Student: What is the target, and where is its site?

Tutor: It is a putative membrane protein from Mucilaginibacter, possibly just one domain of it. The site is mostly helical, with adjoining loops. All structures and binding outcomes here are predictions, with no experiments behind them.

Student: The target sequence is: MKNKIFFIPLIAVGLLQACSSSEADKGADSTEVLADNGPVAEQSNVSSPAAADTAFANKAAISGMAEVALGKMAAAKGVSAEVKNFGNMMVKDHSMANEELMGIAKNKNITLPTGLDAEHQAKSDSLSKLSGKAFDEGYIKVMKEGHNKTLAIMNQEANGGQDAELKAFAAKTAPVVKHHLDELQSMK

Our first template, a two-helix minibinder with no reliable predicted pose, is: SPSPPLIELKLLKAQLQQQLIQMEKRDEEEEKRGADEEAEEKIDENMGEVIMLIIELDMLIAKMERAQ

Folding the sequences together gives this model.
């Protein structure tokens, strides 16, 4: 599948170019280091995350934790293979997203919630009381509703956020959430 | 003791739970009769909607109990 093998010889010329690149980058960094007296002082007014970006991060964290918790429940309690497999996908995909969000939030000094809010806890409690086909149907309905809301939240941040990293996270996560919705729709 | 609106919500939840029991019985009976997959699929969708209403009531009841 490496259909670009014919371009490998061109890379040998780029080694000298990489040295120039490195020198130019260090030259620019040295200029910024010379301006380090200035850039650090001018960078001191770099804004904190906007309130809307912080609100997004909090909502995304709660949603992600809920999807992991409910996914574990579905993997354990689900009757159909489709529901169990979807639950495992929720644990995998949202754990990865949750880890990425935590890293961004840490770098920005955003404190994320560490547990479910009352609404998501009540959802979890209600589903935990169901079994058999009723659990599967309840889980599917809860997941459809939750993912529709999460997709809207991701799109809102991606299009209207101010923090570049949180916007990029939202833009990357939205298609994953959309794929989950497509899977849920095929289950009915 | 719970307030009158909270009592009414709990009664509505109990009625929906009873409806769900009847739907499960009907679904089981139709499956034994060999009902086609489209009919079973419709029953499952209706069950899902009733379950979602019960979950929404649970969330509302919990919110009202915390406010008391």
């Amino acid at each position: 599948m490496k259909n670009k093998i014919f371009f490998i010889p061109l890379i040998a010329v780029g080694l000298l170019q990489a040295c120039s690149s490195s020198e130019a980058d260090k030259g620019a960094d040295s200029t910024e280091v010379l301006a380090d007296n200035g850039p650090v002082a001018e960078q001191s007014n770099v804004s904190s995350p906007a309130a809307a970006d912080t609100a997004f991060a909090n909502k995304a964290a709660i949603s992600g934790m809920a999807e992991v918790a409910l996914g574990k429940m579905a993997a354990a309690k689900g009757v159909s293979a489709e529901v169990k497999n979807f639950g495992n996908m929720m644990v995998k995909d949202h754990s990865m997203a949750n880890e990425e969000l935590m890293g961004i939030a840490k770098n920005k000094n955003i404190t994320l919630p560490t547990g479910l809010d009352a609404e998501h806890q009540a959802k979890s409690d209600s589903l935990s009381k169901l079994s058999g086909k009723a659990f599967d149907e309840g889980y599917i309905k809860v997941m459809k509703e939750g993912h529709n809301k999460t997709l809207a939240i991701m799109n809102q941040e991606a299009n209207g956020g101010q923090d570049a990293e949180l916007k990029a996270f939202a833009a990357k996560t939205a298609p994953v959430v959309k794929h989950h919705l497509d899977e849920l729709q095929s289950m009915k | 003791s719970p307030s009158p609106p909270l009592i009414e919500l709990k009664l509505l939840k109990a009625q929906l739970q009873q409806q769900l029991i009847q739907m499960e019985k009907r679904d089981e009976e139709e499956e034994k009769r060999g009902a086609d997959e489209e009919a079973e699929e419709k029953i499952d969708e209706n069950m899902g909607e009733v379950i979602m209403l019960i979950i929404e009531l649970d969330m509302l009841i919990a919110k009202m109990e915390r406010a008391q």

Should p.Glu24Ala + p.Ile51Met + p.Arg66His be avoided?

Tutor: Yes, predicted binding drops. Binder position 24 lies in helix 1, and 51 and 66 in helix 2. Neither design docks convincingly, so contacts cannot explain the loss.

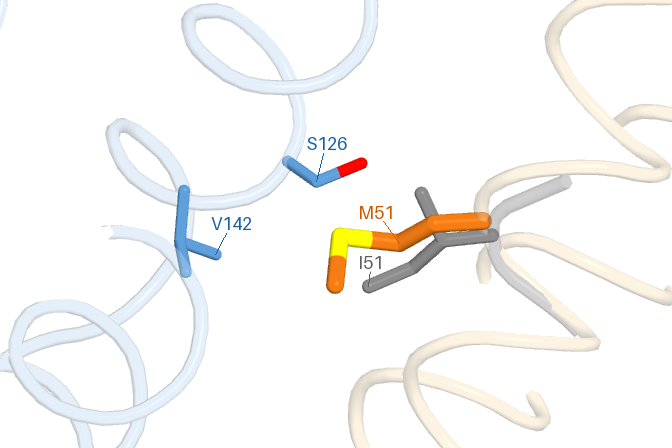
The change p.Ile51Met near target Ser126 and Val142, with the old binder overlaid on the new pose (old side chain gray, new orange, target blue). Dashes in these pictures mark polar contacts in a single prediction; the text follows the consensus of the predictions, so the two can differ.

Student: How does p.Gly48Ile alter recognition of the target?

Tutor: Modelled recognition worsens. This adds a branched side chain to helix 2, but there is still no dependable pose to show why it hurts.

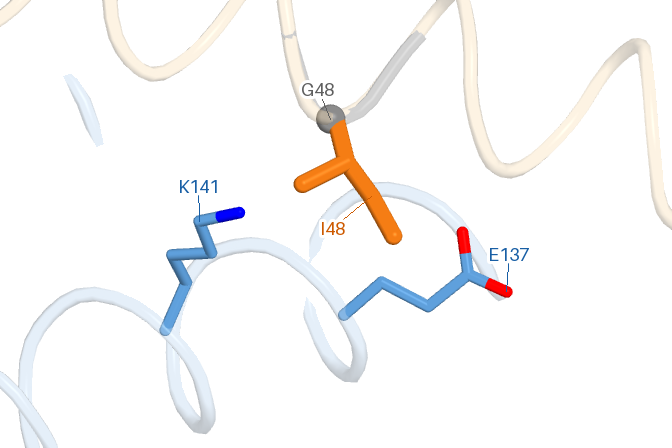
The change p.Gly48Ile near target Glu137 and Lys141, with the old binder overlaid on the new pose.

Student: Is p.Lys13Glu + p.Ile55Val a poorer binder than the template?

Tutor: No, it is predicted to bind better and becomes the template. A credible pose emerges, with binder Val55 in helix 2 against target Lys123, Ser126 and Val142. Glu13 in helix 1 makes no lasting contact. The smaller valine may fit better, or the charge reversal may suit nearby lysines; this step cannot separate them.

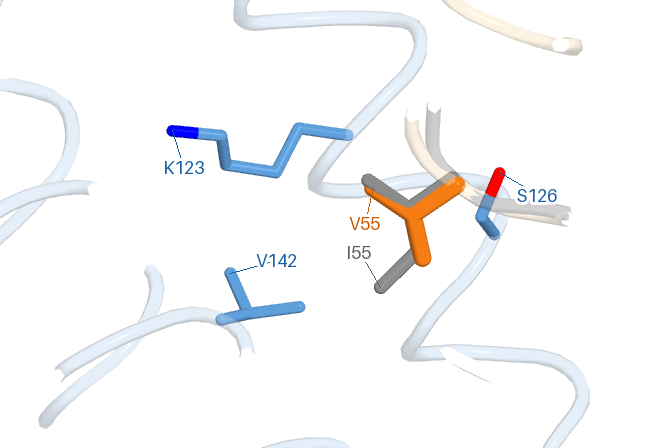
The change p.Ile55Val near target Lys123, Ser126 and Val142, with the old binder overlaid on the new pose.

Student: Should p.Pro4Ala + p.Asp44Asn be avoided?

Tutor: Yes, predicted binding drops sharply, and the pose becomes unreliable. Binder Pro4 has no stable contact, whereas Asp44 forms a salt bridge with target Lys133, despite lying near the like-charged Glu137. Neutral asparagine cannot keep that ion pair, which may explain the loss.

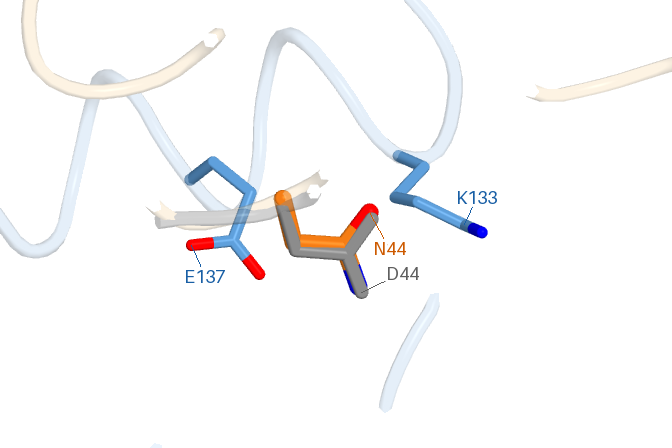
The change p.Asp44Asn near target Lys133 and Glu137, with the variant overlaid on the earlier pose.

Student: What does p.Arg26Leu + p.Val55Phe do to recognition?

Tutor: Computed recognition worsens, with no trustworthy pose. Binder Arg26 has no regular partner, but Val55 sits against target Lys123, Ser126 and Val142, where an aromatic ring may be too bulky.

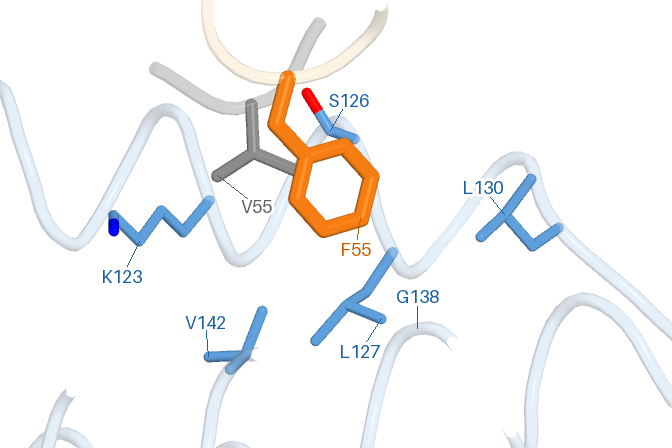
The change p.Val55Phe near target Lys123, Ser126, Leu127, Leu130, Gly138 and Val142.

Student: Does p.Asp44Asn + p.Asp58Ile + p.Met59Phe make a poorer binder?

Tutor: Yes, a poorer one in the prediction, without a settled pose. The binder gives up the charge that pairs with target Lys133, the Asp58 hydrogen bond to target Ser126, and the flexible Met59 against target Glu119 and Lys123. Any of these could matter.

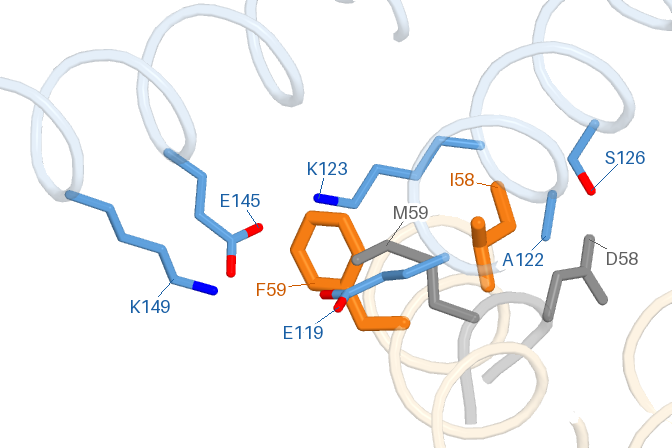
The changes p.Met59Phe + p.Asp58Ile near target Glu119, Ala122, Lys123, Ser126, Glu145 and Lys149.

Student: Should we avoid p.Glu8Tyr + p.Leu53Lys?

Tutor: Yes, predicted binding falls steeply and the docking becomes uncertain. Neither original binder residue holds the target, so contacts offer no explanation. Both changes make the binder more positive, perhaps unwelcome at a lysine-rich site.

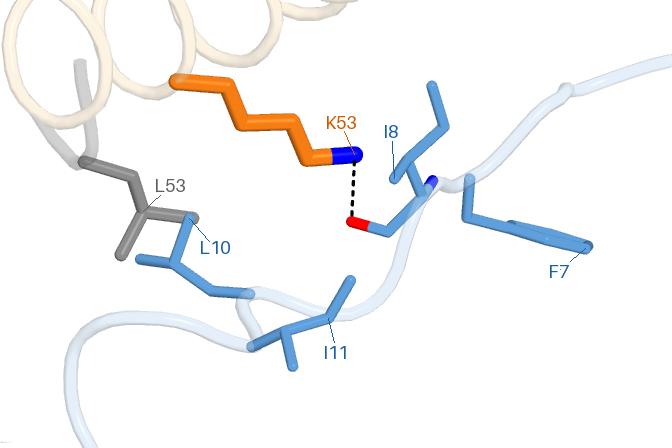
The change p.Leu53Lys near target Phe7, Ile8, Leu10 and Ile11.

Student: How does p.Glu56Gln + p.Ala62Pro affect recognition?

Tutor: Modelled recognition worsens, and no firm pose remains. Binder Glu56 has no steady partner, but Ala62 rests on target Ala118. Proline lacks the backbone hydrogen that a helix needs, so it may distort this end of helix 2.

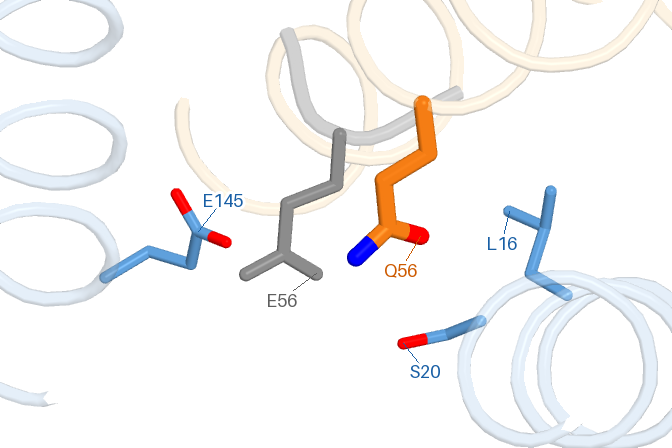
The change p.Glu56Gln near target Leu16, Ser20 and Glu145.

Student: Is p.Ala62Ile a poorer binder than the template?

Tutor: No, it is predicted to be better, and we carry it forward. Alanine reaches only target Ala118, while isoleucine also covers Gln121 and Ala122, plausibly filling spare room. The pose shifts: binder Glu13 and Asp58 gain salt bridges to target Lys129, and Asp58 meets Ala122. Binder Val55 leaves target Val142, and Met59 leaves Lys123.

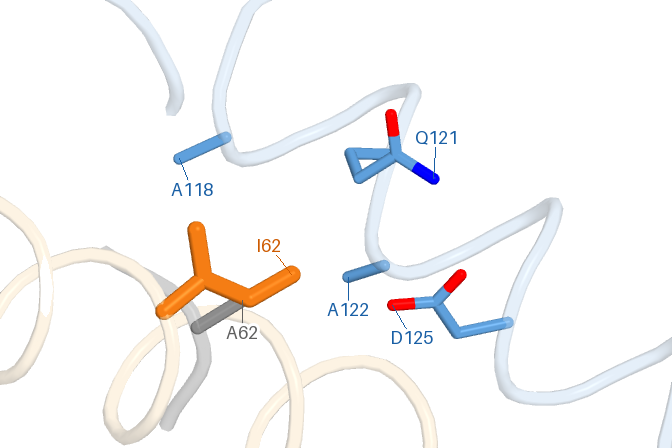
The change p.Ala62Ile near target Ala118, Gln121, Ala122 and Asp125.

Student: Should p.Gln17Leu + p.Ile51Val + p.Ile54Leu be avoided?

Tutor: No, it greatly boosts predicted binding and gives the next template. Binder Gln17 only grazes target Lys129, whereas Leu17 packs against it, probably using the lysine's hydrocarbon stem. Leu54 likewise firms up a faint contact with target Ser126, and Val51 keeps target Leu130 and Gly138. Binder Asp44 and Met47 gain packing on target Lys133, though Arg66 loses a hydrogen bond to the Leu116 backbone. A closer fit seems likely, but no single change can claim it.

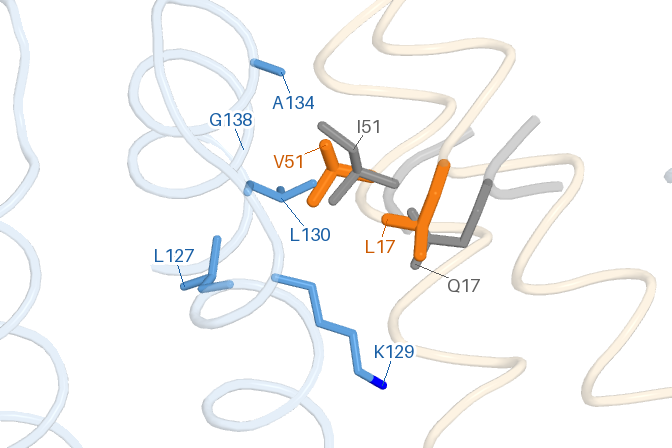
The changes p.Ile51Val + p.Gln17Leu near target Leu127, Lys129, Leu130, Ala134 and Gly138.

Student: How does p.Asp27Ser + p.Leu53Glu alter recognition?

Tutor: Computed recognition improves, so this becomes the template. At binder position 27, a salt bridge to target Lys133 gives way to a hydrogen bond, while binder Glu31 and Glu40 gain bridges to that lysine. The small serine may let it reach those acids. Glu53, replacing a leucine with no steady contact, merely brushes target Ile5, though its charge could also help.

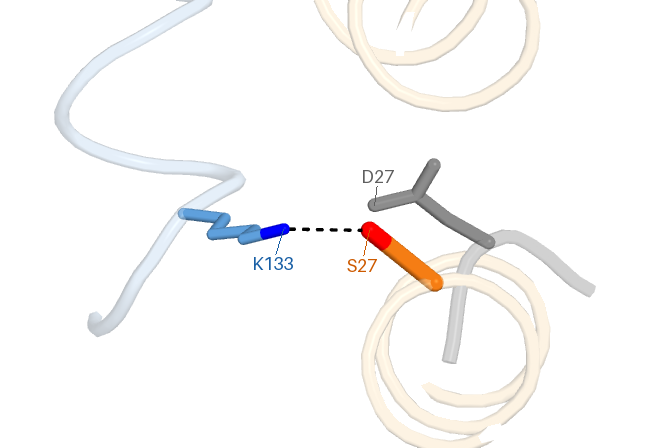
The change p.Asp27Ser near target Lys133.

Student: Is p.Leu16Trp + p.Leu54Phe a poorer binder?

Tutor: Yes, far poorer by prediction. Binder position 16 makes no stable contact either way, but Phe54 moves from target Ser126 to Lys129 and Leu130, and the pose shifts. Binder Val51 and Asp58 gain packing, yet Glu13 and Leu17 lose target Lys129, and Glu31 loses Lys133. The ring may be prying helix 1 away, although tryptophan could contribute.

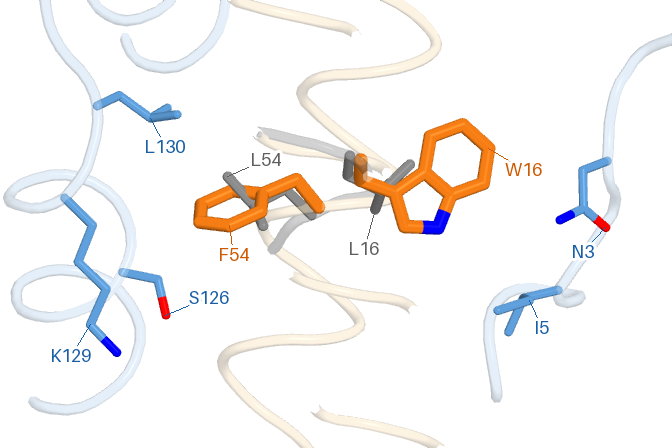
The changes p.Leu54Phe + p.Leu16Trp near target Asn3, Ile5, Ser126, Lys129 and Leu130, with the old binder overlaid on the new pose.

Student: Should p.Ser3Glu + p.Met47Ile + p.Met59Tyr be avoided?

Tutor: Not necessarily; it is about neutral for predicted binding, and the template stays. Binder position 3 remains unengaged. Ile47 keeps target Lys133 and Ala134 and adds Glu137. Tyr59 keeps target Ala118 and Glu119 but loses Ala122, and binder Lys63 leaves Ala118. Gains and losses may cancel.

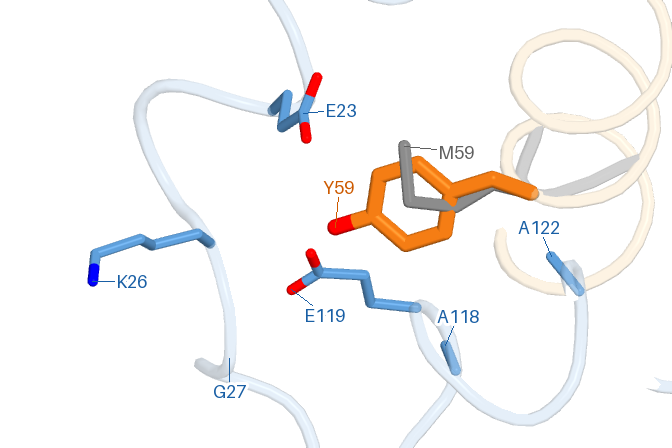
The change p.Met59Tyr near target Glu23, Lys26, Gly27, Ala118, Glu119 and Ala122, with the old binder overlaid on the new pose.

Student: What does p.Glu24Asp do to recognition?

Tutor: Modelled recognition is essentially unchanged, so we keep the template. Binder Glu24 lies against target Gly132 and Lys133, hydrogen-bonding to the latter's backbone. The shorter aspartate only skims this region, while binder Glu41 picks up target Lys188. That hydrogen bond seems dispensable, or its loss is offset.

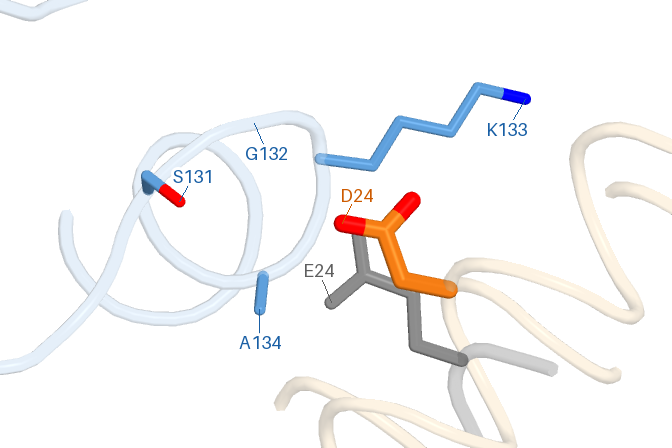
The change p.Glu24Asp near target Ser131, Gly132, Lys133 and Ala134.

Student: Is p.Ile21Ala + p.Met59Tyr a poorer binder?

Tutor: No, it is predicted to be about equivalent, and the template stands. Binder position 21 has no steady contact before or after. Tyr59 again loses target Ala122, and binder Arg66 replaces Lys63 against target Ala118. Position 59 apparently tolerates this ring.

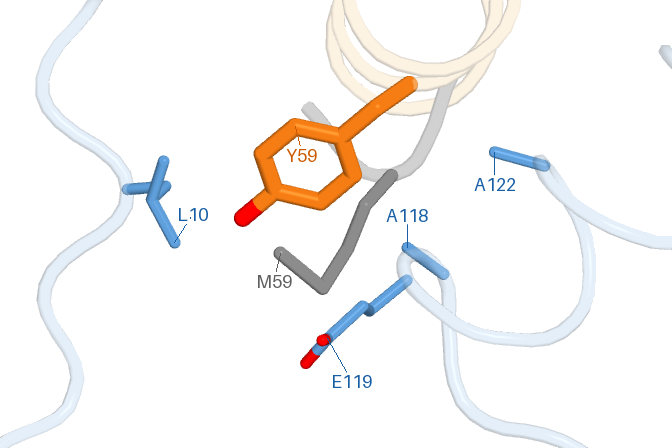
The change p.Met59Tyr near target Leu10, Ala118, Glu119 and Ala122.

Student: Should p.Leu12Val be avoided?

Tutor: Not necessarily; predicted binding is much the same, and the template stays. The shorter valine loses binder Leu12's contact with target Ile8, which suggests that contact contributes little.

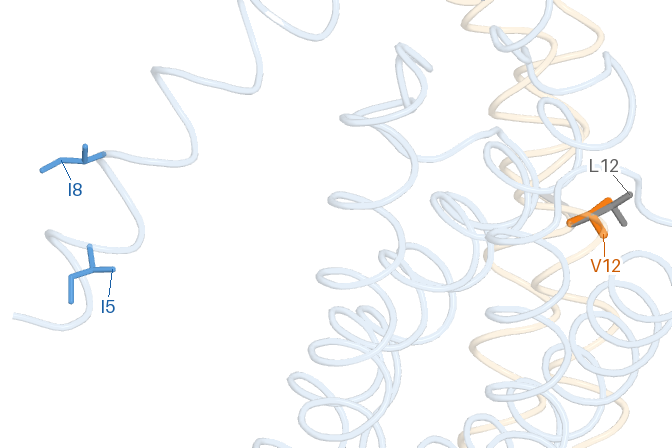
The change p.Leu12Val near target Ile5 and Ile8.

Student: Which design is best overall?

Tutor: The one carrying p.Lys13Glu + p.Gln17Leu + p.Asp27Ser + p.Ile51Val + p.Leu53Glu + p.Ile54Leu + p.Ile55Val + p.Ala62Ile. Its interface is confidently modelled, and its predicted binding is far better than at the start.

Its sequence is: SPSPPLIELKLLEAQLLQQLIQMEKRSEEEEKRGADEEAEEKIDENMGEVVMELVELDMLIIKMERAQ

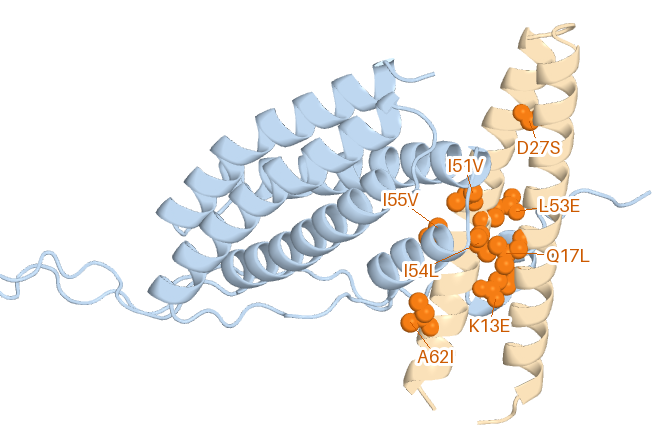
The whole final complex, with the target pale blue, the binder pale orange and side chains that differ from the start as orange spheres.

Student: What does this target want from a binder?

Tutor: The predictions favor an aliphatic face on helix 2: Val51 against target Leu130 and Gly138, Leu54 against Ser126, Val55 against Ala122 and Lys123, and Ile62 over Ala118, Gln121 and Ala122. Ile62 is the only gain traced to a single change.

They also favor acids around the target's lysines. Binder Glu13 and Asp58 pair with Lys129, with Leu17 packed alongside. Binder Glu31, Glu40 and Asp44 pair with Lys133, supported by Ser27, and binder Glu49 pairs with Lys141. Binder positions 12, 21, 24, 47 and 59 allow some variation.

The predictions disfavor isoleucine at binder position 48, at least in the starting design. They also argue against phenylalanine at 54 or 55, proline at 62, lysine at 53 and neutralising Asp44 or Asp58, although each of these appears only alongside other changes.